A glutamate stands out in one loop of the GSKIP domain-containing protein from Serendipita, because the starting 79-residue minibinder surrounds it with arginines. The structures and binding outcomes described here are all computed, and none is measured.

The target sequence, possibly one domain of the full protein: MAAASTENFYKAELNRTMRENAFGLKSWTMIPASSTADELHSAVVRVELLEGMTVYIRLTYVGYEIIADPSTQESQSPQMEISESLDELLRALSPAFNQAYTEKLMTRLNRVLVH

The starting binder: SEEEEEELVEELEEILERLEELLKRFEENGNFDEEEFREIRREFGRALRKFMRDLPDSKNRKLENLFARIRSIFEAIIA

Folding the sequences together gives this model.
């Protein structure tokens, strides 16, 4: 749950979209904001993929990007590709997620669009 | 500002129109254009981030209604 503040919409949005995409992931955990004031305009999540790999994803106003483990001091090997939606990033990153996403999409479309 | 709000409303109305047309075509001929759907989702993500960046204190009910309506359609498809 977000802290007492509603001003960090990035944290709330990242949490919401992670819950939507959890079906294709092993686990995920929001990373607590640092004490800097500028952290109100970003949010970070740690994600464990079904493939066994762990990645960190940051949401800012420019989009979603993979970043280095924030607990390391200076490791800056981020992929500089910005994704406009989380599911697009995860589908490109994780074949297992992509498969699960495709199956879910087809099932939902058949269920919702009746005629 | 009001100008920023109106620009975003227009962007969201375009997104909604494209999403509704995509679903209409799926209903008519059974073909779901996934590439168009992906583009619509990307544009919606961008619009939402513009709102969060530029208009975090906005109380514009039309914006809220458009976001909610588009989310509801996405939820029906993928959530």

That glutamate is the target's E84, met by R42, R46 and R49 from the binder's second helix. The same helix reaches the target's F9, Y10, Y61, D87 and E88, while the binder's F26 and F32 lie against a helical strip of target leucines, L105, L109 and L113. Each trial makes a mutation in the parent, meaning the best binder design so far.

The first trial, R41K in helix 2, leaves predicted binding about the same. Arginine forms a salt bridge with the target's D87, and so does lysine, which suggests that either positive side chain serves here. The parent keeps R41.

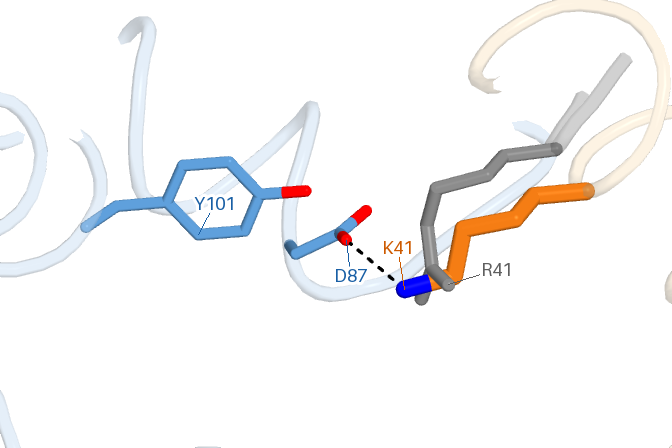
R41K beside the target's D87 and Y101, with the old side chain in gray, the new one in orange and target residues in blue. The close-ups each come from a single predicted structure, whose polar contacts are dashed; the discussion ignores those that don't recur across predictions.

I77V, in helix 3, also performs about like the parent in silico. Isoleucine rests against the target's L109, whereas the shorter valine only grazes that helix. Elsewhere, binder E34 loses its packing with target L105, and the backbone of binder A79 gains a hydrogen bond to target K104. These changes may offset each other, and the mutation is not kept.

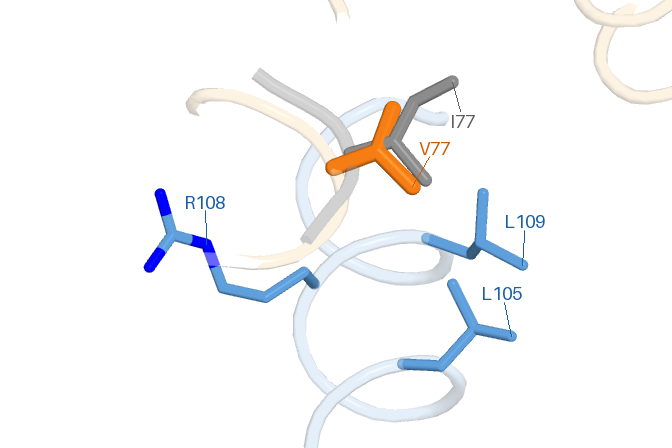
I77V with the target's L105, R108 and L109.

R49Y, in helix 2, is predicted to bind far worse. In the parent, this arginine lies along the target's Y61, V62, G63 and E84, hydrogen bonds to the backbones of Y61 and E84, and forms a salt bridge with E84. With tyrosine, the binder has no reliable placement on the target. A neutral ring probably cannot replace a guanidinium group that supplies both charge and hydrogen bonds in several directions. R49 stays.

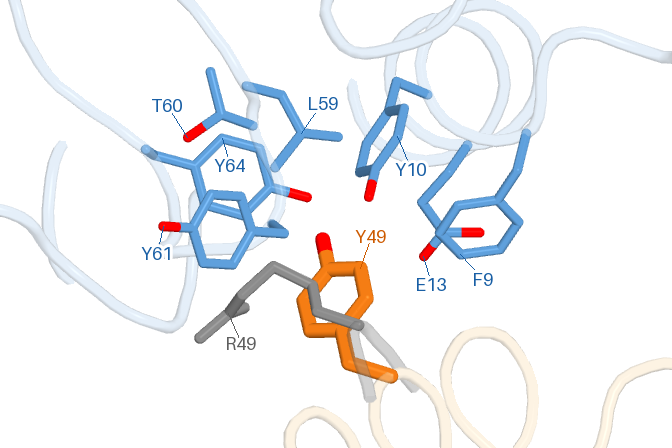
R49Y among target residues including F9, Y10, Y61 and Y64.

With R49A, the design is likewise a far poorer predicted binder and is discarded. Again the model settles on no trustworthy pose. Alanine is too small to crowd anything, so the likelier cause at this position is the loss of arginine's interactions with the target loops.

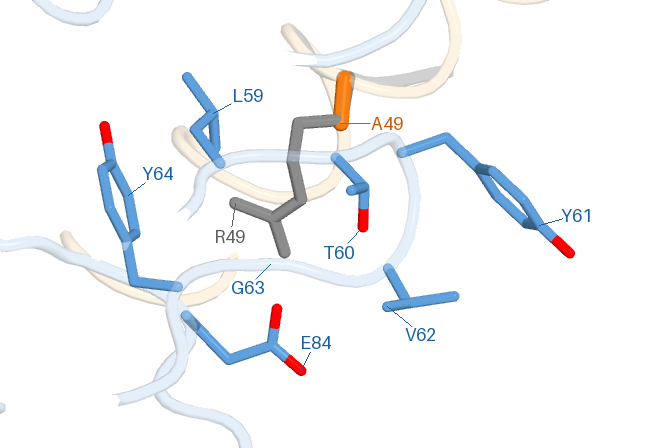
R49A laid onto the parent's pose, near the target's Y61, V62, G63 and E84.

A79I, at the binder's C terminus, makes no appreciable difference to predicted binding. The backbone hydrogen bond to the target's R108 persists, another forms with K104, and the new side chain touches the target's E20. Binder R71 also gains a salt bridge to E20. The contacts do not explain why these additions bring no benefit, and A79 is retained.

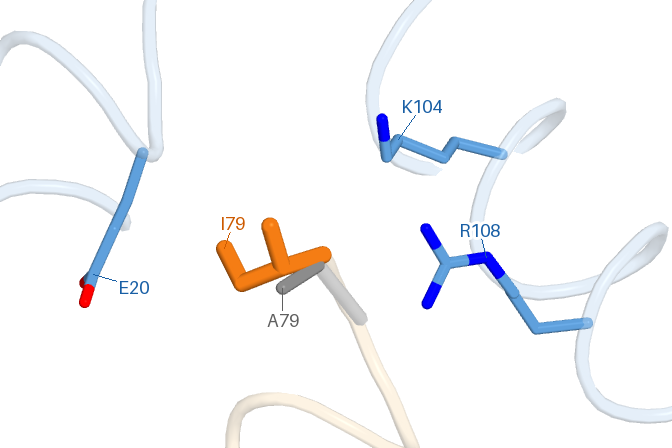
A79I with the target's E20, K104 and R108.

Next door, I78V comes out level with the parent in silico. Isoleucine only skims the target helix running from Y101 to R108, while valine settles against Y101. The backbone hydrogen bond from binder A79 moves from target R108 to K104. This looks like an even trade, and the parent is unchanged.

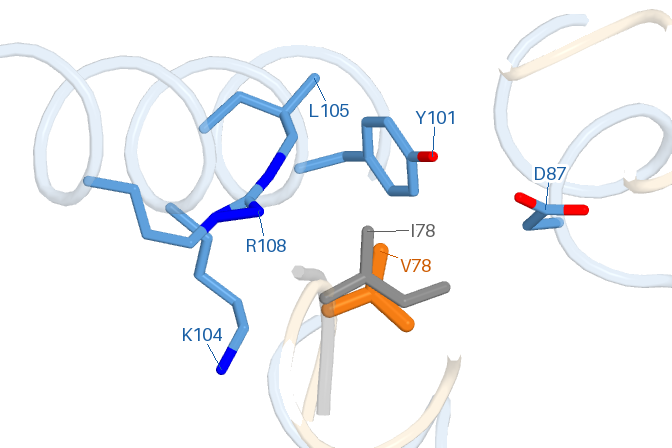
I78V near target residues including Y101, K104 and R108.

F32N, in the loop between the binder's first two helices, underperforms in silico. Phenylalanine covers the target's L105 and L109, and the asparagine variant cannot be placed with confidence. A small polar amide is a poor partner for leucines, so lost hydrophobic contact is a reasonable explanation. F32 stays.

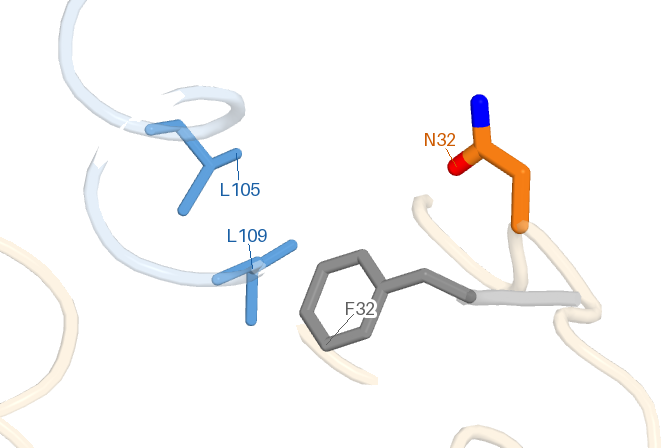
F32N overlaid on the parent's pose, beside the target's L105 and L109.

Predicted binding holds steady with R38K in helix 2. The arginine sits close to the target's R91, a like charge, and lysine does too. Any repulsion presumably survives the swap, which is not carried forward.

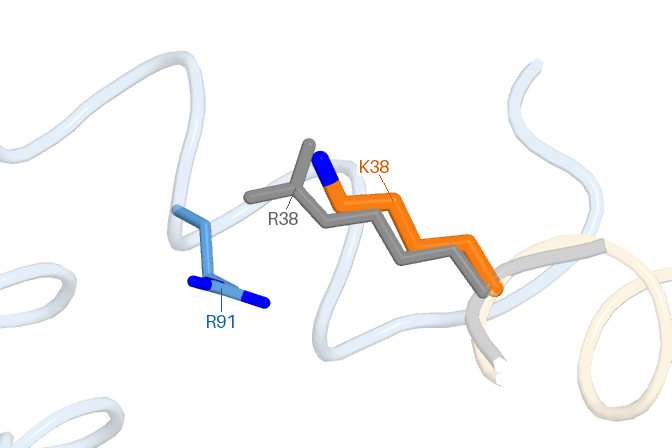
R38K and the target's R91.

M52N, further along helix 2, outperforms the parent in silico by a wide margin. Methionine contacts the target's F9 and Y10, while asparagine keeps only F9. Binder R49 also adjusts, gaining contact with F9 and giving up close packing with target V62 and E84, though its salt bridge and hydrogen bonds remain. The shorter side chain may let the helix seat more comfortably, but the contacts alone do not account for so large a gain. The M52N design becomes the parent.

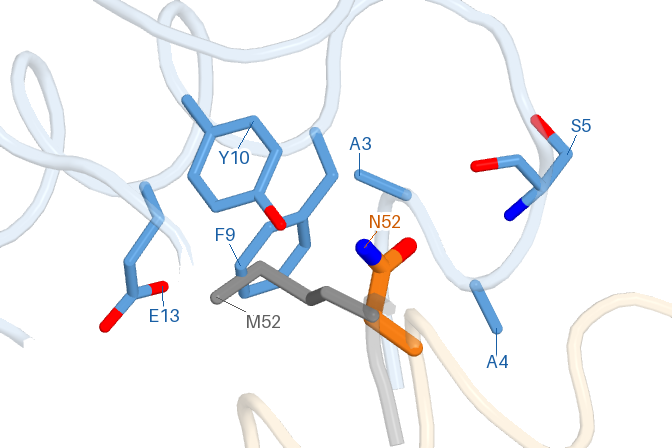
M52N with target residues including F9, Y10 and E13.

I77W is predicted to bind worse than this new parent, in which I77 makes only glancing contact with the target. Tryptophan leans on the target's L105 and R108 and adds a backbone hydrogen bond to R108, while binder R38 picks up contact with target E88. Those gains do not explain the decline. Since valine is tolerated here, the bulky ring may carry a cost in fit. The mutation is dropped.

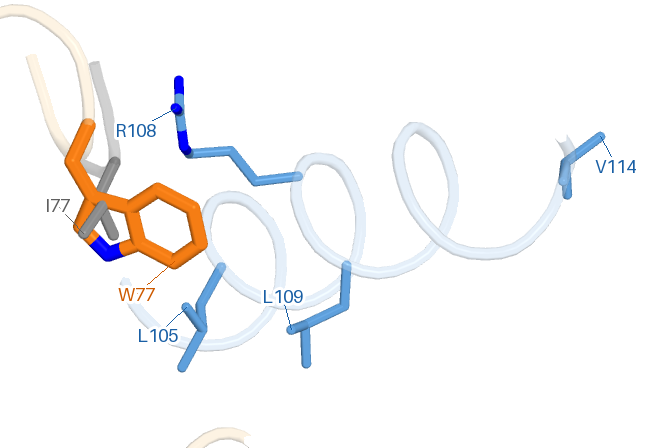
I77W beside the target's L105, R108, L109 and V114.

R46K, in helix 2, is neither a better nor a poorer predicted binder. Lysine still lies against the target's E84 but lacks arginine's salt bridge to it. That particular bridge appears dispensable, perhaps because binder R49 also pairs with E84. The parent keeps R46.

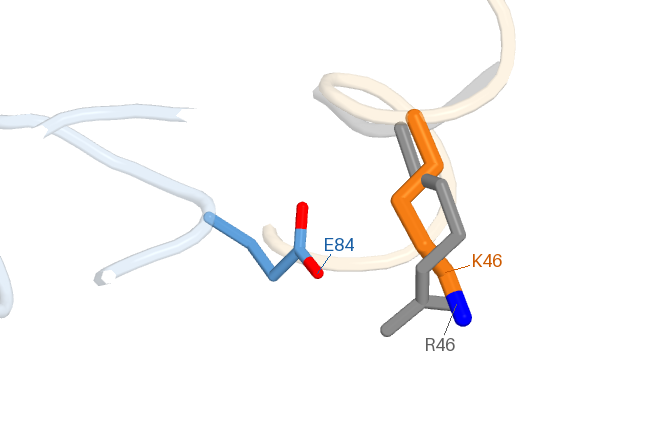
R46K next to the target's E84.

The modelled interface deteriorates sharply with R49Q. The parent's arginine touches the target's F9 and Y61, hydrogen bonds to the Y61 and E84 backbones, and pairs with the charge of E84. The glutamine variant yields no dependable pose and is set aside. Glutamine can donate hydrogen bonds but is shorter and neutral, so together with tyrosine and alanine it suggests a need for arginine's combination of reach, charge and donor geometry.

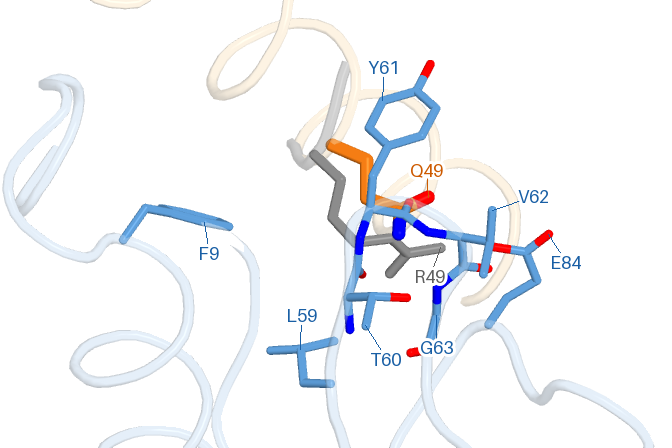
R49Q placed on the parent's pose, with target residues including F9, Y61 and E84.

With G45L, in the middle of helix 2, the modelled interface improves. Glycine hardly reaches the target's E84, whereas leucine fits against S85. Binder R38 gains packing and a salt bridge with target E88, and binder R53 gains a hydrogen bond to target Y61, although binder F32 loses contact with L105. Leucine plausibly fills a gap, and it also favors a helix more than glycine does. G45L is carried forward, making the parent M52N+G45L.

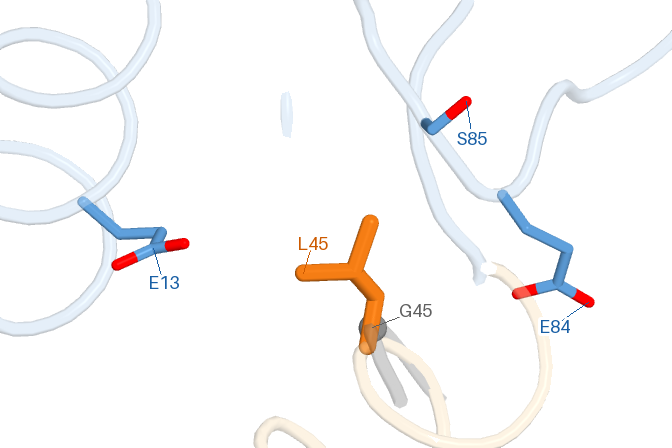
G45L with the target's E13, E84 and S85.

F26P, in helix 1, gives a poorer predicted binder. Phenylalanine sits against the target's L109 and L113, while proline makes no lasting contact. The binder's L23, F37 and I77 pick up contacts along the leucine strip, and its A79 loses touch with target E20. The new packing apparently cannot make up for the missing ring, and proline may also distort the helix. F26 is retained.

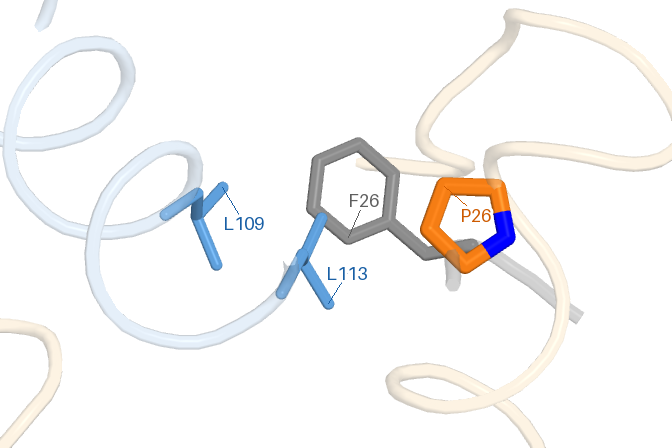
F26P opposite the target's L109 and L113.

L45R underperforms the parent heavily in silico. Leucine's contact with the target's S85 gives way to salt bridges with E13 and E20, which bring the new arginine close to the target's own R16. Binder F32 regains target L105. Repulsion from R16, the cost of burying a charge and the lost packing could together outweigh the salt bridges. L45 stays.

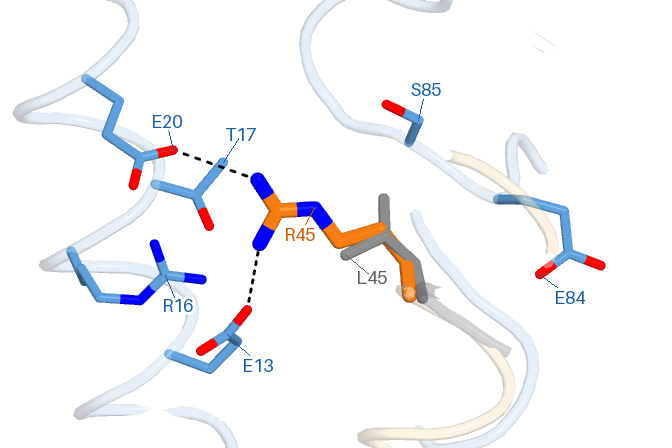
L45R among target residues including E13, R16, E20 and S85.

E75H, in helix 3, is predicted to bind about as well as the parent. Glutamate sits near the target's similarly charged E20, while histidine only brushes E20 and R108. Removing the like charge brings no evident benefit, so any repulsion may be weak to begin with. The mutation is not adopted.

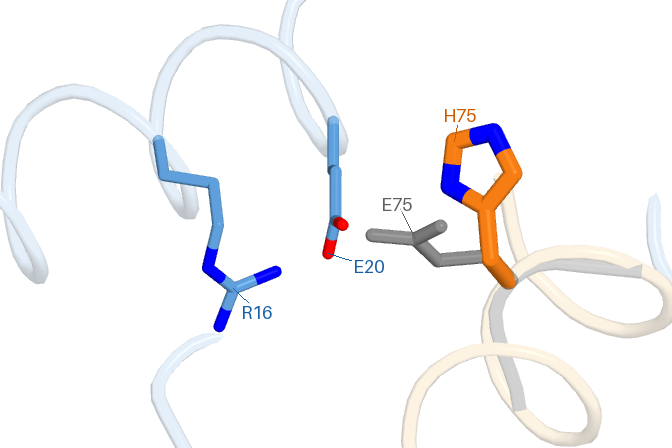
E75H near the target's R16 and E20.

The best design overall is therefore G45L+M52N, a far better predicted binder than the start, with a confidently modelled interface.

Its sequence: SEEEEEELVEELEEILERLEELLKRFEENGNFDEEEFREIRREFLRALRKFNRDLPDSKNRKLENLFARIRSIFEAIIA

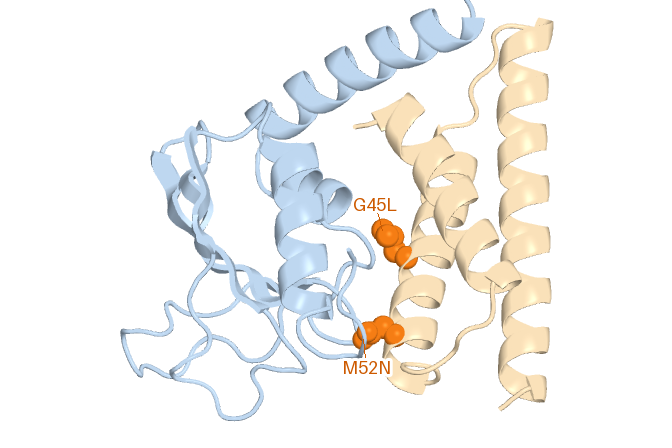
The whole final complex, with the target in pale blue, the binder in pale orange and the G45L+M52N side chains as orange spheres.

Against this target, the predictions favor an arginine-rich helix laid across the acidic E84, D87 and E88. Binder R49 is the most demanding of the arginines tested, linking the target's Y61 and E84 loops, and tyrosine, alanine and glutamine all fall far short there. Lysine is tolerated at binder positions 38, 41 and 46 in the parents where it is tried. On the same helix, the predictions prefer leucine at 45, against target S85, and asparagine over methionine at 52, beside target F9. The binder's R42, R53 and R71 also engage the target, at E88, Y61 and E13 respectively, but no trial tests them.

The target's leucine strip appears to want large hydrophobic partners, supplied by the binder's F26 and F32. The changes to avoid, on these predictions, are replacing R49 or introducing arginine at 45, proline at 26, asparagine at 32 or tryptophan at 77. Extra contacts near the binder's C terminus bring no predicted gain, so the priority is the fit of helix 2 around R49, with both phenylalanines kept on the leucines.